A phenylalanine near the start of the target chain lay at the meeting point of the antibody's heavy and light chains, touched by both. The target was a bacterial MPN domain-containing protein, and the binder was an antibody Fv. Every structure here was predicted and every verdict on binding was drawn from those predictions, with nothing measured.

Target sequence: MYIKCNSNIKVFDCESVAKVFYEVLKNECEVDQTKEHFWAMGLNTKNRVLYLELISLGTLTEGLVHPREVFKSAILKSVCSLIFCHNHPSGESKPSDQDITVTRTLKKGGEILGIKILDHIILGKNDVFSFAREGMLGG

Starting design: VH: QVQLQQPGAELVKPGASVRLSCKASGYTFTYYYMYWVRQRPGQGLQSIGGINPKNGYANFNERFKTKATLTVDKSSSIAYLQLNSLTSEDSAVYYCTRNPSSGYLPVYGYWGQGTLVTVSA VL: DIQMTQTTSSLSASLGDRVTISCRASQDINEKVNWYQQKPDGTVKLLIYYTDILHSGVSSRFSGSGSGTDYSLTIKNLEQEDIATYFCQQSLTQPATFGGGTKLEIK

A model of the two together, with the target as the first chain:
Amino acid sequence: MYIKCNSNIKVFDCESVAKVFYEVLKNECEVDQTKEHFWAMGLNTKNRVLYLELISLGTLTEGLVHPREVFKSAILKSVCSLIFCHNHPSGESKPSDQDITVTRTLKKGGEILGIKILDHIILGKNDVFSFAREGMLGG
Amino acid sequence: QVQLQQPGAELVKPGASVRLSCKASGYTFTYYYMYWVRQRPGQGLQSIGGINPKNGYANFNERFKTKATLTVDKSSSIAYLQLNSLTSEDSAVYYCTRNPSSGYLPVYGYWGQGTLVTVSA
Amino acid sequence: DIQMTQTTSSLSASLGDRVTISCRASQDINEKVNWYQQKPDGTVKLLIYYTDILHSGVSSRFSGSGSGTDYSLTIKNLEQEDIATYFCQQSLTQPATFGGGTKLEIK
Repeated sequence: MYIKCNSNIKVFDCESVAKVFYEVLKNECEVDQTKEHFWAMGLNTKNRVLYLELISLGTLTEGLVHPREVFKSAILKSVCSLIFCHNHPSGESKPSDQDITVTRTLKKGGEILGIKILDHIILGKNDVFSFAREGMLGG
Repeated sequence: QVQLQQPGAELVKPGASVRLSCKASGYTFTYYYMYWVRQRPGQGLQSIGGINPKNGYANFNERFKTKATLTVDKSSSIAYLQLNSLTSEDSAVYYCTRNPSSGYLPVYGYWGQGTLVTVSA
Repeated sequence: DIQMTQTTSSLSASLGDRVTISCRASQDINEKVNWYQQKPDGTVKLLIYYTDILHSGVSSRFSGSGSGTDYSLTIKNLEQEDIATYFCQQSLTQPATFGGGTKLEIK
């Protein structure tokens, strides 16, 4: 799933990012809302949203969330930066070891391609985990 | 309510060092960058640097790289600015300030009342 | 370093007026400008960040605009408590830098 945006939405913190992704998740059918999603959000130099792309629906794996799949739209649309988001159907926002590994791999991919990874957000039922806020994104 | 509490004043001698404190309350201390800004008498505002309280990593305005050290005490929710080798040019009000949100860029959202540092013989 | 210039150092206006304070950056800052109010007693608070986002608890009488190198803060329906010095600041590159300030007085 790929949603082209008209650059009217500006994101500046994990709360504004989470708001966008909660709206996307809310508009899905009830069956899909119970599944694990991984999205990529492409931003321009002014932190305005260019697109939202569903990279994976179901269990996260390195094979399903691979740099070539994640960065494909980012390269074609010449984005400045990316933000990633996924949800845990359990409602728990704490990252798994695989979430940490995927984030590290994508950060390295972004560094090579010159595309800045601003954050990775995990949506829980009652809270939001931010890799950047928790110091788990490198600085 | 977000609060950043600073001592009102510090009187120090030239050549000495001083450590300024900023006691944070009303929020999760490790979720937000802490920044320091100074204002010399009759002058504008000048950024010193910032620190991520979660991991202790600090970034400095190059001008302050050897003058200043930033640290935190996570258990007490206190940020510290240490100023070394003080001269009269270091006499200023020193503010601590926190991002307005878990934002991705340096924005100075909540401010302490400032500590007036006076360097005199 | 990116220089932020506020060419108007002092401004007088009447209660109820609308005023605009200007700020120019030495390069395109991609709308990453913030605005601060410093009261005569030294108290500082954030008004606007990322050009046009109103900080929590700030009156909607304040608004921001601009692009590229040119940015402005607008205050409508001026009140006595608006007597202050106003600073712009860029967040695009380190070190974050401030304009020289614009002192607002009510006549």

Residues are numbered sequentially along each chain, not by an antibody scheme. The phenylalanine, target Phe12, met heavy-chain Tyr104 and light-chain Tyr49, Tyr50 and Ile53. On one flank, light-chain acids paired with target Lys10, Lys46 and Arg48. On the other, heavy-chain loops reached target Arg133 and Glu134 on a helix. Each trial altered the template, meaning the best design so far.

## Trial 1: Heavy-chain Leu105

With glutamine in place of heavy-chain Leu105, the design was far less likely to bind, by the model. This CDR-H3 leucine had no steady contact with the target, yet the variant could not be placed with confidence. Contacts did not explain the loss, though the leucine may have supported the loop's shape.

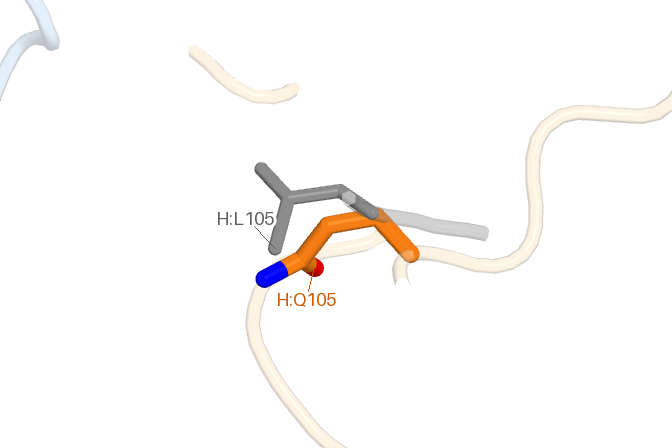
Glutamine (orange) in place of heavy-chain Leu105 (gray), with no target residue, blue in other close-ups, near enough to be drawn. Only one of the repeated predictions is pictured each time, with dashes for its possible hydrogen bonds; the description keeps to bonds found in a majority of the models.

## Trial 2: Light-chain Glu31

Tyrosine in place of light-chain Glu31 underperformed badly in silico. From CDR-L1, the glutamate had formed salt bridges with target Lys46 and Arg48, whereas the variant had no reliable binding arrangement. A bulky, neutral ring probably suited this basic patch poorly.

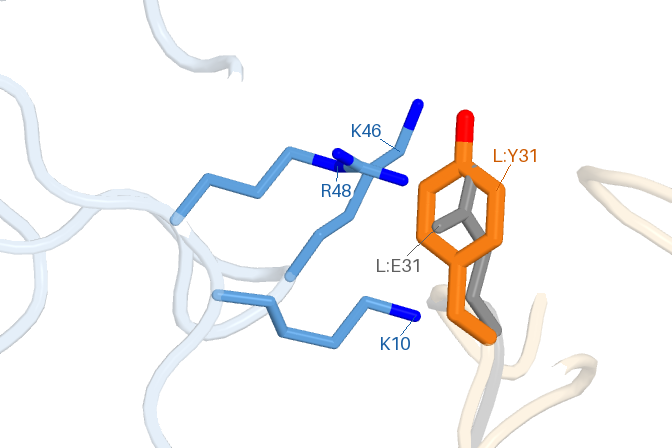
Tyrosine in place of light-chain Glu31, overlaid on the template's pose beside target Lys10, Lys46 and Arg48.

## Trial 3: Heavy-chain Gly103 and light-chain Glu31

Glutamine in place of heavy-chain Gly103, together with leucine in place of light-chain Glu31, made binding far less likely, by the model. The CDR-H3 glycine had only grazed target Phe12 and Asp13, and no convincing complex emerged for the variant. Added bulk there, the missing acid or both could have been responsible.

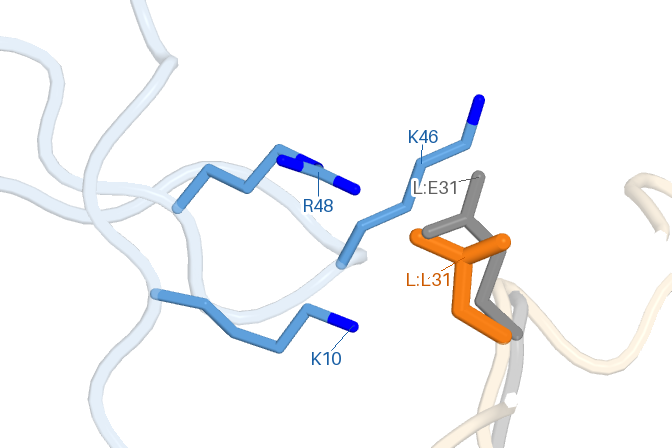
Leucine in place of light-chain Glu31, overlaid on the template's pose near target Lys10, Lys46 and Arg48.

## Trial 4: Light-chain Glu31

Aspartate in place of light-chain Glu31 performed about level with the template in silico and was not kept. The shorter acid still rested against target Lys46 but lost the salt bridges. Those pairings therefore seemed dispensable. Given the tyrosine and leucine variants, a compact, negatively charged side chain may have been what counted.

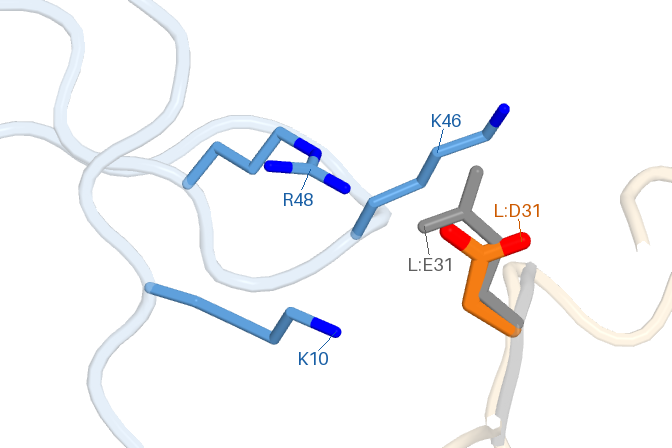
Aspartate in place of light-chain Glu31, with target Lys10, Lys46 and Arg48.

## Trial 5: Heavy-chain Tyr31 and Asn52

Arginine in place of heavy-chain Tyr31, with lysine in place of heavy-chain Asn52, outperformed the template in silico. In CDR-H1, the arginine turned a hydrogen bond to target Glu134 into a salt bridge, while staying against target Arg133 despite their like charges. In CDR-H2, the asparagine had merely brushed target Gly135, but the longer lysine reached target Arg133 and hydrogen-bonded to its backbone. Either substitution could have supplied the gain, and both entered the template.

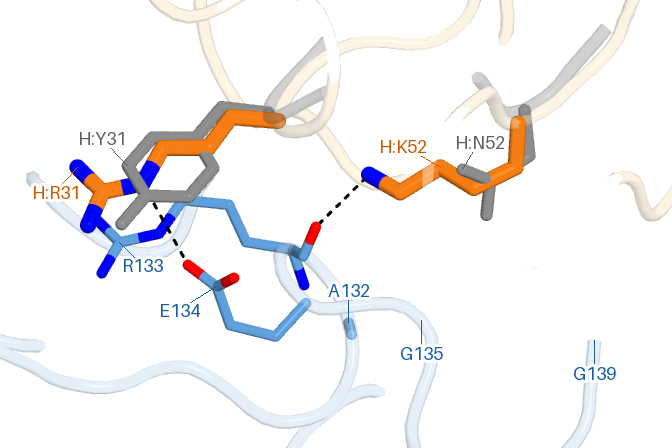
Arginine in place of heavy-chain Tyr31 and lysine in place of heavy-chain Asn52, near target Ala132, Arg133, Glu134 and Gly135.

## Trial 6: Heavy-chain Ser101 and Ser102

With alanine in place of heavy-chain Ser101 and tyrosine in place of heavy-chain Ser102, the design underperformed in silico. The tyrosine kept CDR-H3 against target Arg133 and added hydrogen bonds to the backbone of target Cys14 and Ala132. However, alanine lacked the hydroxyl that had bonded to target Asp13, and heavy-chain Lys52 lost its bond to target Arg133. The losses may have outweighed the additions.

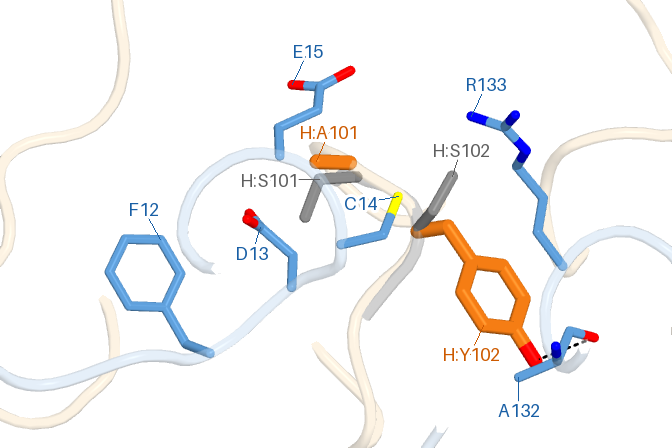
Alanine in place of heavy-chain Ser101 and tyrosine in place of heavy-chain Ser102, with target Asp13, Cys14, Ala132 and Arg133.

## Trial 7: Light-chain Ile53

Lysine in place of light-chain Ile53 left the design far less likely to bind, by the model. The CDR-L2 isoleucine had lain against target Phe12, and the variant's position became uncertain. A flexible, charged side chain was probably a poor replacement for compact hydrophobic cover on that ring, especially near the positive target Lys10.

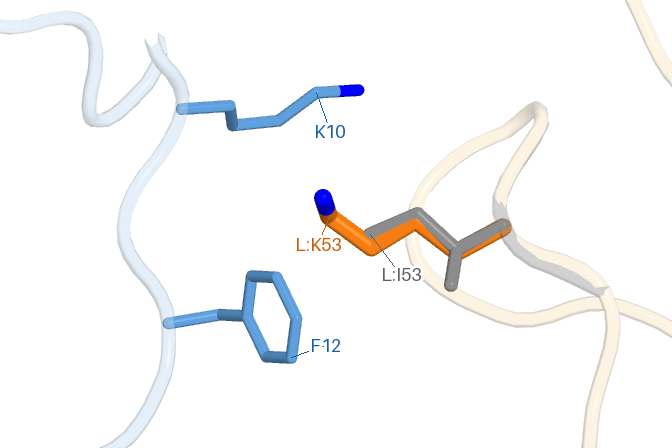
Lysine in place of light-chain Ile53, overlaid on the template's pose beside target Lys10 and Phe12.

## Trial 8: Heavy-chain Gly103 and light-chain Tyr50

Combining tyrosine in place of heavy-chain Gly103 with arginine in place of light-chain Tyr50 gave a design that greatly underperformed in silico. In CDR-L2, Tyr50 had touched target Lys10 and Phe12 and made a backbone hydrogen bond to that lysine. No dependable complex was predicted afterwards. Crowding in CDR-H3 and repulsion from target Lys10 were both plausible, and the trial could not separate them.

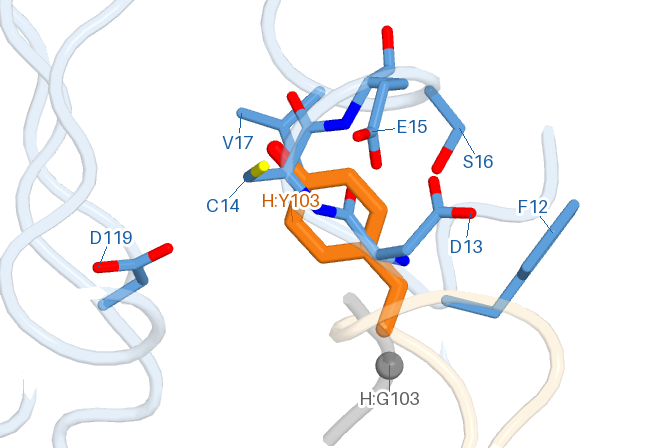
Tyrosine in place of heavy-chain Gly103, overlaid on the template's pose near target Phe12 through Val17 and Asp119.

## Trial 9: Heavy-chain Arg31

Histidine in place of heavy-chain Arg31 left binding about as likely, by the model, so arginine stayed. Histidine still leaned on target Arg133 and offered target Glu134 a hydrogen bond instead of a salt bridge. Relief from the like charges may have balanced the lost ion pair.

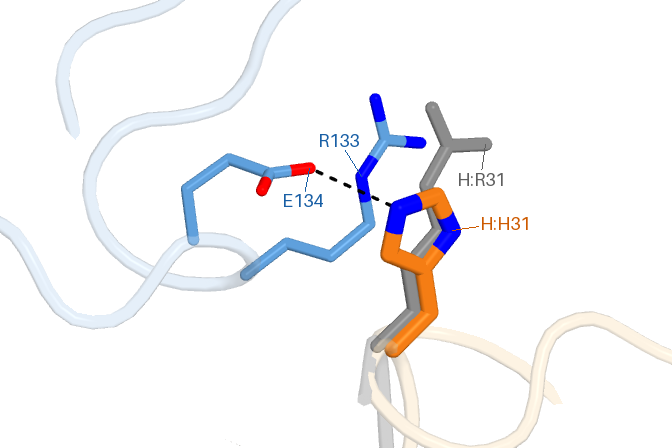
Histidine in place of heavy-chain Arg31, with target Arg133 and Glu134.

## Trial 10: Heavy-chain Arg31 and light-chain Tyr50

Glycine in place of heavy-chain Arg31, paired with leucine in place of light-chain Tyr50, underperformed in silico. Leucine preserved the tyrosine's contacts with target Lys10 and Phe12, including the backbone hydrogen bond. Glycine gave up the salt bridge to target Glu134 and scarcely reached target Arg133. That made glycine the likelier cause, although neither substitution was tested alone.

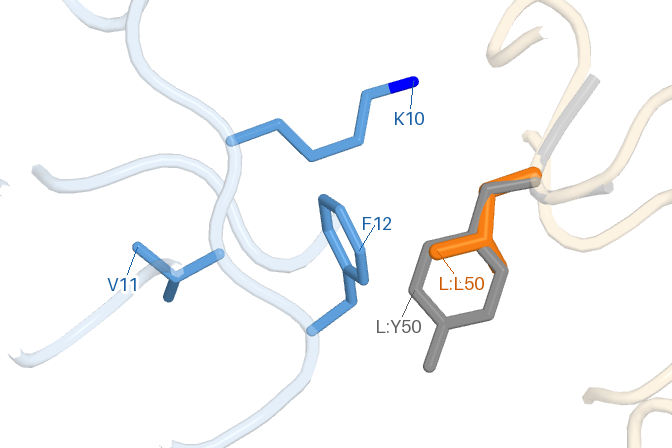
Leucine in place of light-chain Tyr50, with target Lys10, Val11 and Phe12.

## Trial 11: Heavy-chain Ser102 and Gly103

A design with aspartate in place of heavy-chain Ser102 and glutamine in place of heavy-chain Gly103 was less likely to bind, by the model. The aspartate gained a salt bridge to target Arg133, but heavy-chain Arg31 lost its own to target Glu134, so one pairing may have come at another's expense. Glutamine, like glycine, only skimmed target Phe12 and Asp13, though it could have restricted the loop's backbone.

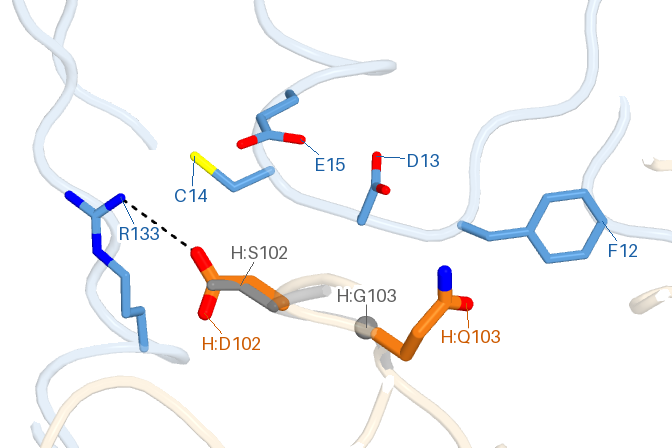
Aspartate in place of heavy-chain Ser102 and glutamine in place of heavy-chain Gly103, near target Phe12, Asp13 and Arg133.

## Trial 12: Light-chain Lys32

Phenylalanine in place of light-chain Lys32 underperformed in silico. This CDR-L1 lysine had hydrogen-bonded to target Asn47 and the backbone of target Thr45, while the ring simply lay against Asn47. Elsewhere, light-chain Asp28 gained contact with target Lys46, light-chain Asn30 left target Thr45, and heavy-chain Lys54 lost its salt bridge to target Glu134. The lysine's hydrogen bonds may have helped position the whole interface.

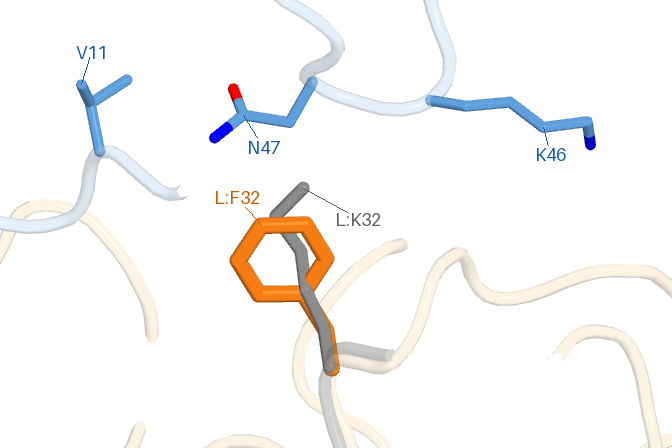
Phenylalanine in place of light-chain Lys32, with the template overlaid on the new pose near target Val11, Lys46 and Asn47.

## Trial 13: Light-chain Asp52 and Ile53

With glutamine in place of light-chain Asp52 and phenylalanine in place of light-chain Ile53, binding became much less likely, by the model. The aspartate had formed a salt bridge with target Lys10, next to the isoleucine's contact with target Phe12. The variant found no credible placement, perhaps because the charge was gone, the ring was too bulky, or both.

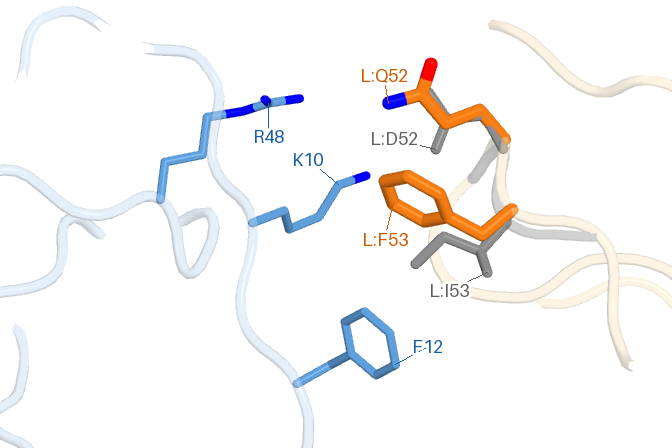
Glutamine in place of light-chain Asp52 and phenylalanine in place of light-chain Ile53, overlaid on the template's pose near target Lys10, Phe12 and Arg48.

## Trial 14: Light-chain Tyr50

Aspartate in place of light-chain Tyr50 underperformed by a wide margin in silico. The tyrosine's contacts with target Lys10 and Phe12 gave way to an uncertain complex. An acid might look attractive beside a lysine, but it offered little nonpolar surface for the phenylalanine. Since the leucine variant had kept these contacts and the arginine variant could not be placed, the position appeared to prefer hydrophobic bulk.

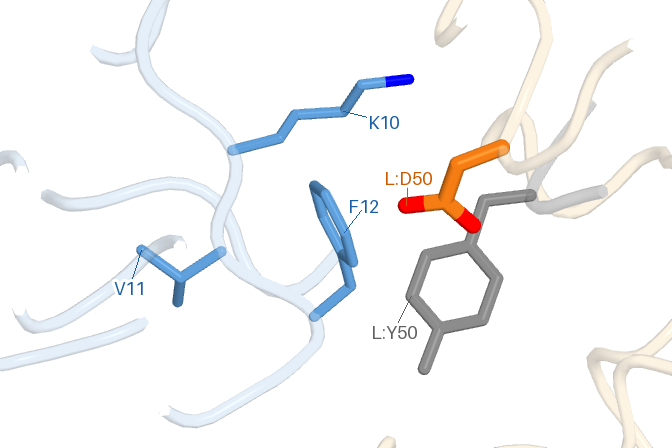
Aspartate in place of light-chain Tyr50, with target Lys10, Val11 and Phe12.

## Trial 15: Heavy-chain Tyr104

Isoleucine in place of heavy-chain Tyr104 made the design far less likely to bind, by the model. This CDR-H3 tyrosine had nestled among target Phe12, Asp13, Ile83, Leu118 and Asp119, hydrogen-bonding to Asp119 and the backbone of target Phe12 and Cys14. The variant yielded no trustworthy arrangement. Shorter, branched and without a hydroxyl, isoleucine probably could not serve this partly greasy, partly polar surface.

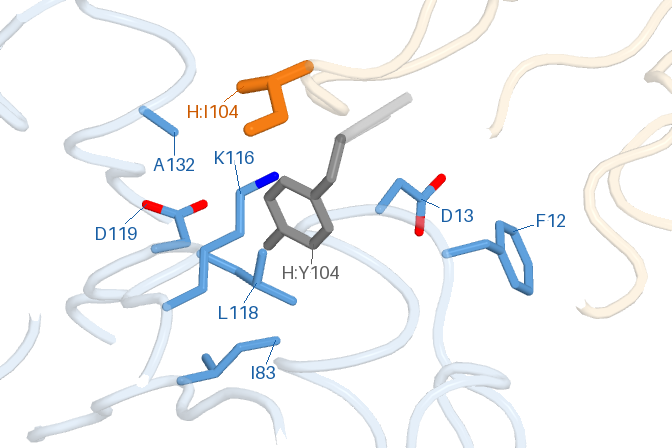
Isoleucine in place of heavy-chain Tyr104, among target Phe12, Asp13, Ile83, Leu118 and Asp119.

## Trial 16: Heavy-chain Arg31 and light-chain Ile53

Histidine in place of heavy-chain Arg31, along with lysine in place of light-chain Ile53, underperformed severely in silico. The prediction was too uncertain to trace the former contacts with target Arg133, Glu134 and Phe12. Alone, histidine had been neutral and lysine very damaging, which pointed to the lysine.

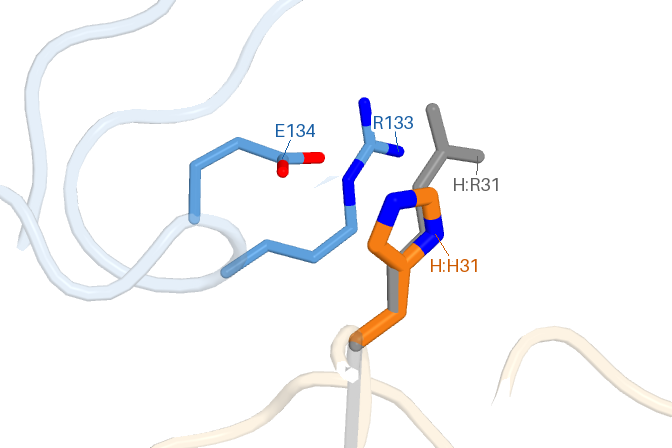
Histidine in place of heavy-chain Arg31, overlaid on the template's pose beside target Arg133 and Glu134.

## Trial 17: Heavy-chain Lys54

Valine in place of heavy-chain Lys54 outperformed the template in silico and was kept. This CDR-H2 position still touched target Glu134 but lost its salt bridge, and heavy-chain Lys52 lost its hydrogen bond to the backbone of target Arg133. The contacts did not explain the gain. Possibly the charge was redundant, since heavy-chain Arg31 already paired with that glutamate.

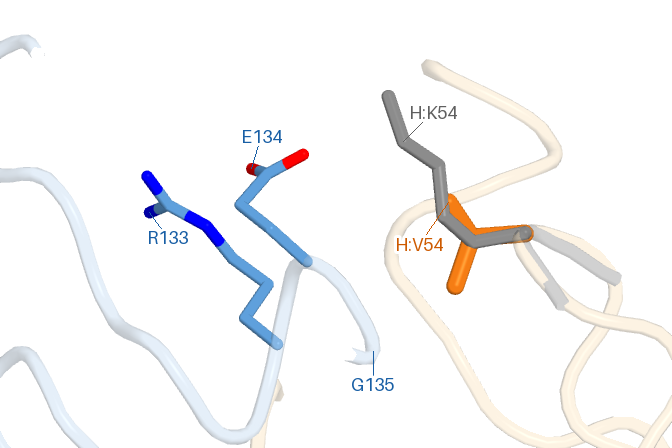
Valine in place of heavy-chain Lys54, with target Arg133, Glu134 and Gly135.

## The final design

The best design came from trial 17 and carried heavy-chain Arg31, Lys52 and Val54: VH: QVQLQQPGAELVKPGASVRLSCKASGYTFTRYYMYWVRQRPGQGLQSIGGIKPVNGYANFNERFKTKATLTVDKSSSIAYLQLNSLTSEDSAVYYCTRNPSSGYLPVYGYWGQGTLVTVSA VL: DIQMTQTTSSLSASLGDRVTISCRASQDINEKVNWYQQKPDGTVKLLIYYTDILHSGVSSRFSGSGSGTDYSLTIKNLEQEDIATYFCQQSLTQPATFGGGTKLEIK

It was far more likely to bind than the starting design, by the model, although confidence in its interface was only moderate. Heavy-chain Lys52 now hydrogen-bonded to the backbone of target Ala132, and heavy-chain Tyr33 and Tyr57 met target Gly139.

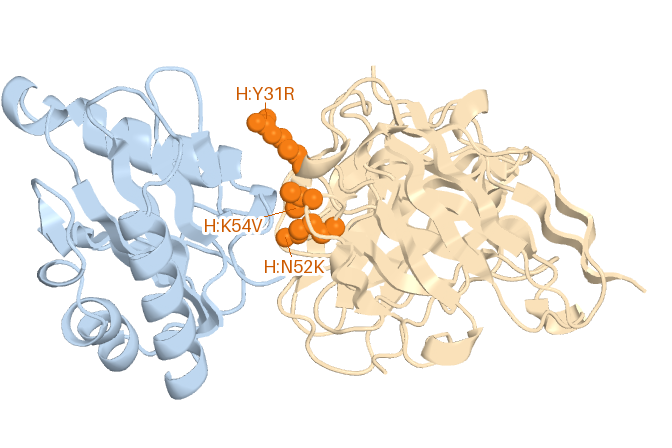
The final complex, with the target pale blue, the binder pale orange and the side chains that differ from the start as orange spheres.

## What the target wanted

Around target Phe12, the predictions favored tyrosine at heavy-chain 104, reaching to target Asp119, and nonpolar cover from light-chain Tyr50 and Ile53. Nearby, they preferred the small heavy-chain Ser101, Ser102 and Gly103, though these were changed only in paired substitutions.

On the basic flank, they favored an acid of either length at light-chain 31 and a hydrogen-bonding lysine at light-chain 32. Light-chain Asp52 paired with target Lys10 but was never tested alone. At the target helix, they favored arginine or histidine at heavy-chain 31 alongside heavy-chain Lys52, and valine over lysine at heavy-chain 54.

The predictions argued against charged side chains at light-chain 50 or 53, aromatic rings at light-chain 31 or 32, and giving up heavy-chain Tyr104 or Leu105, even though that leucine made no steady contact with the target.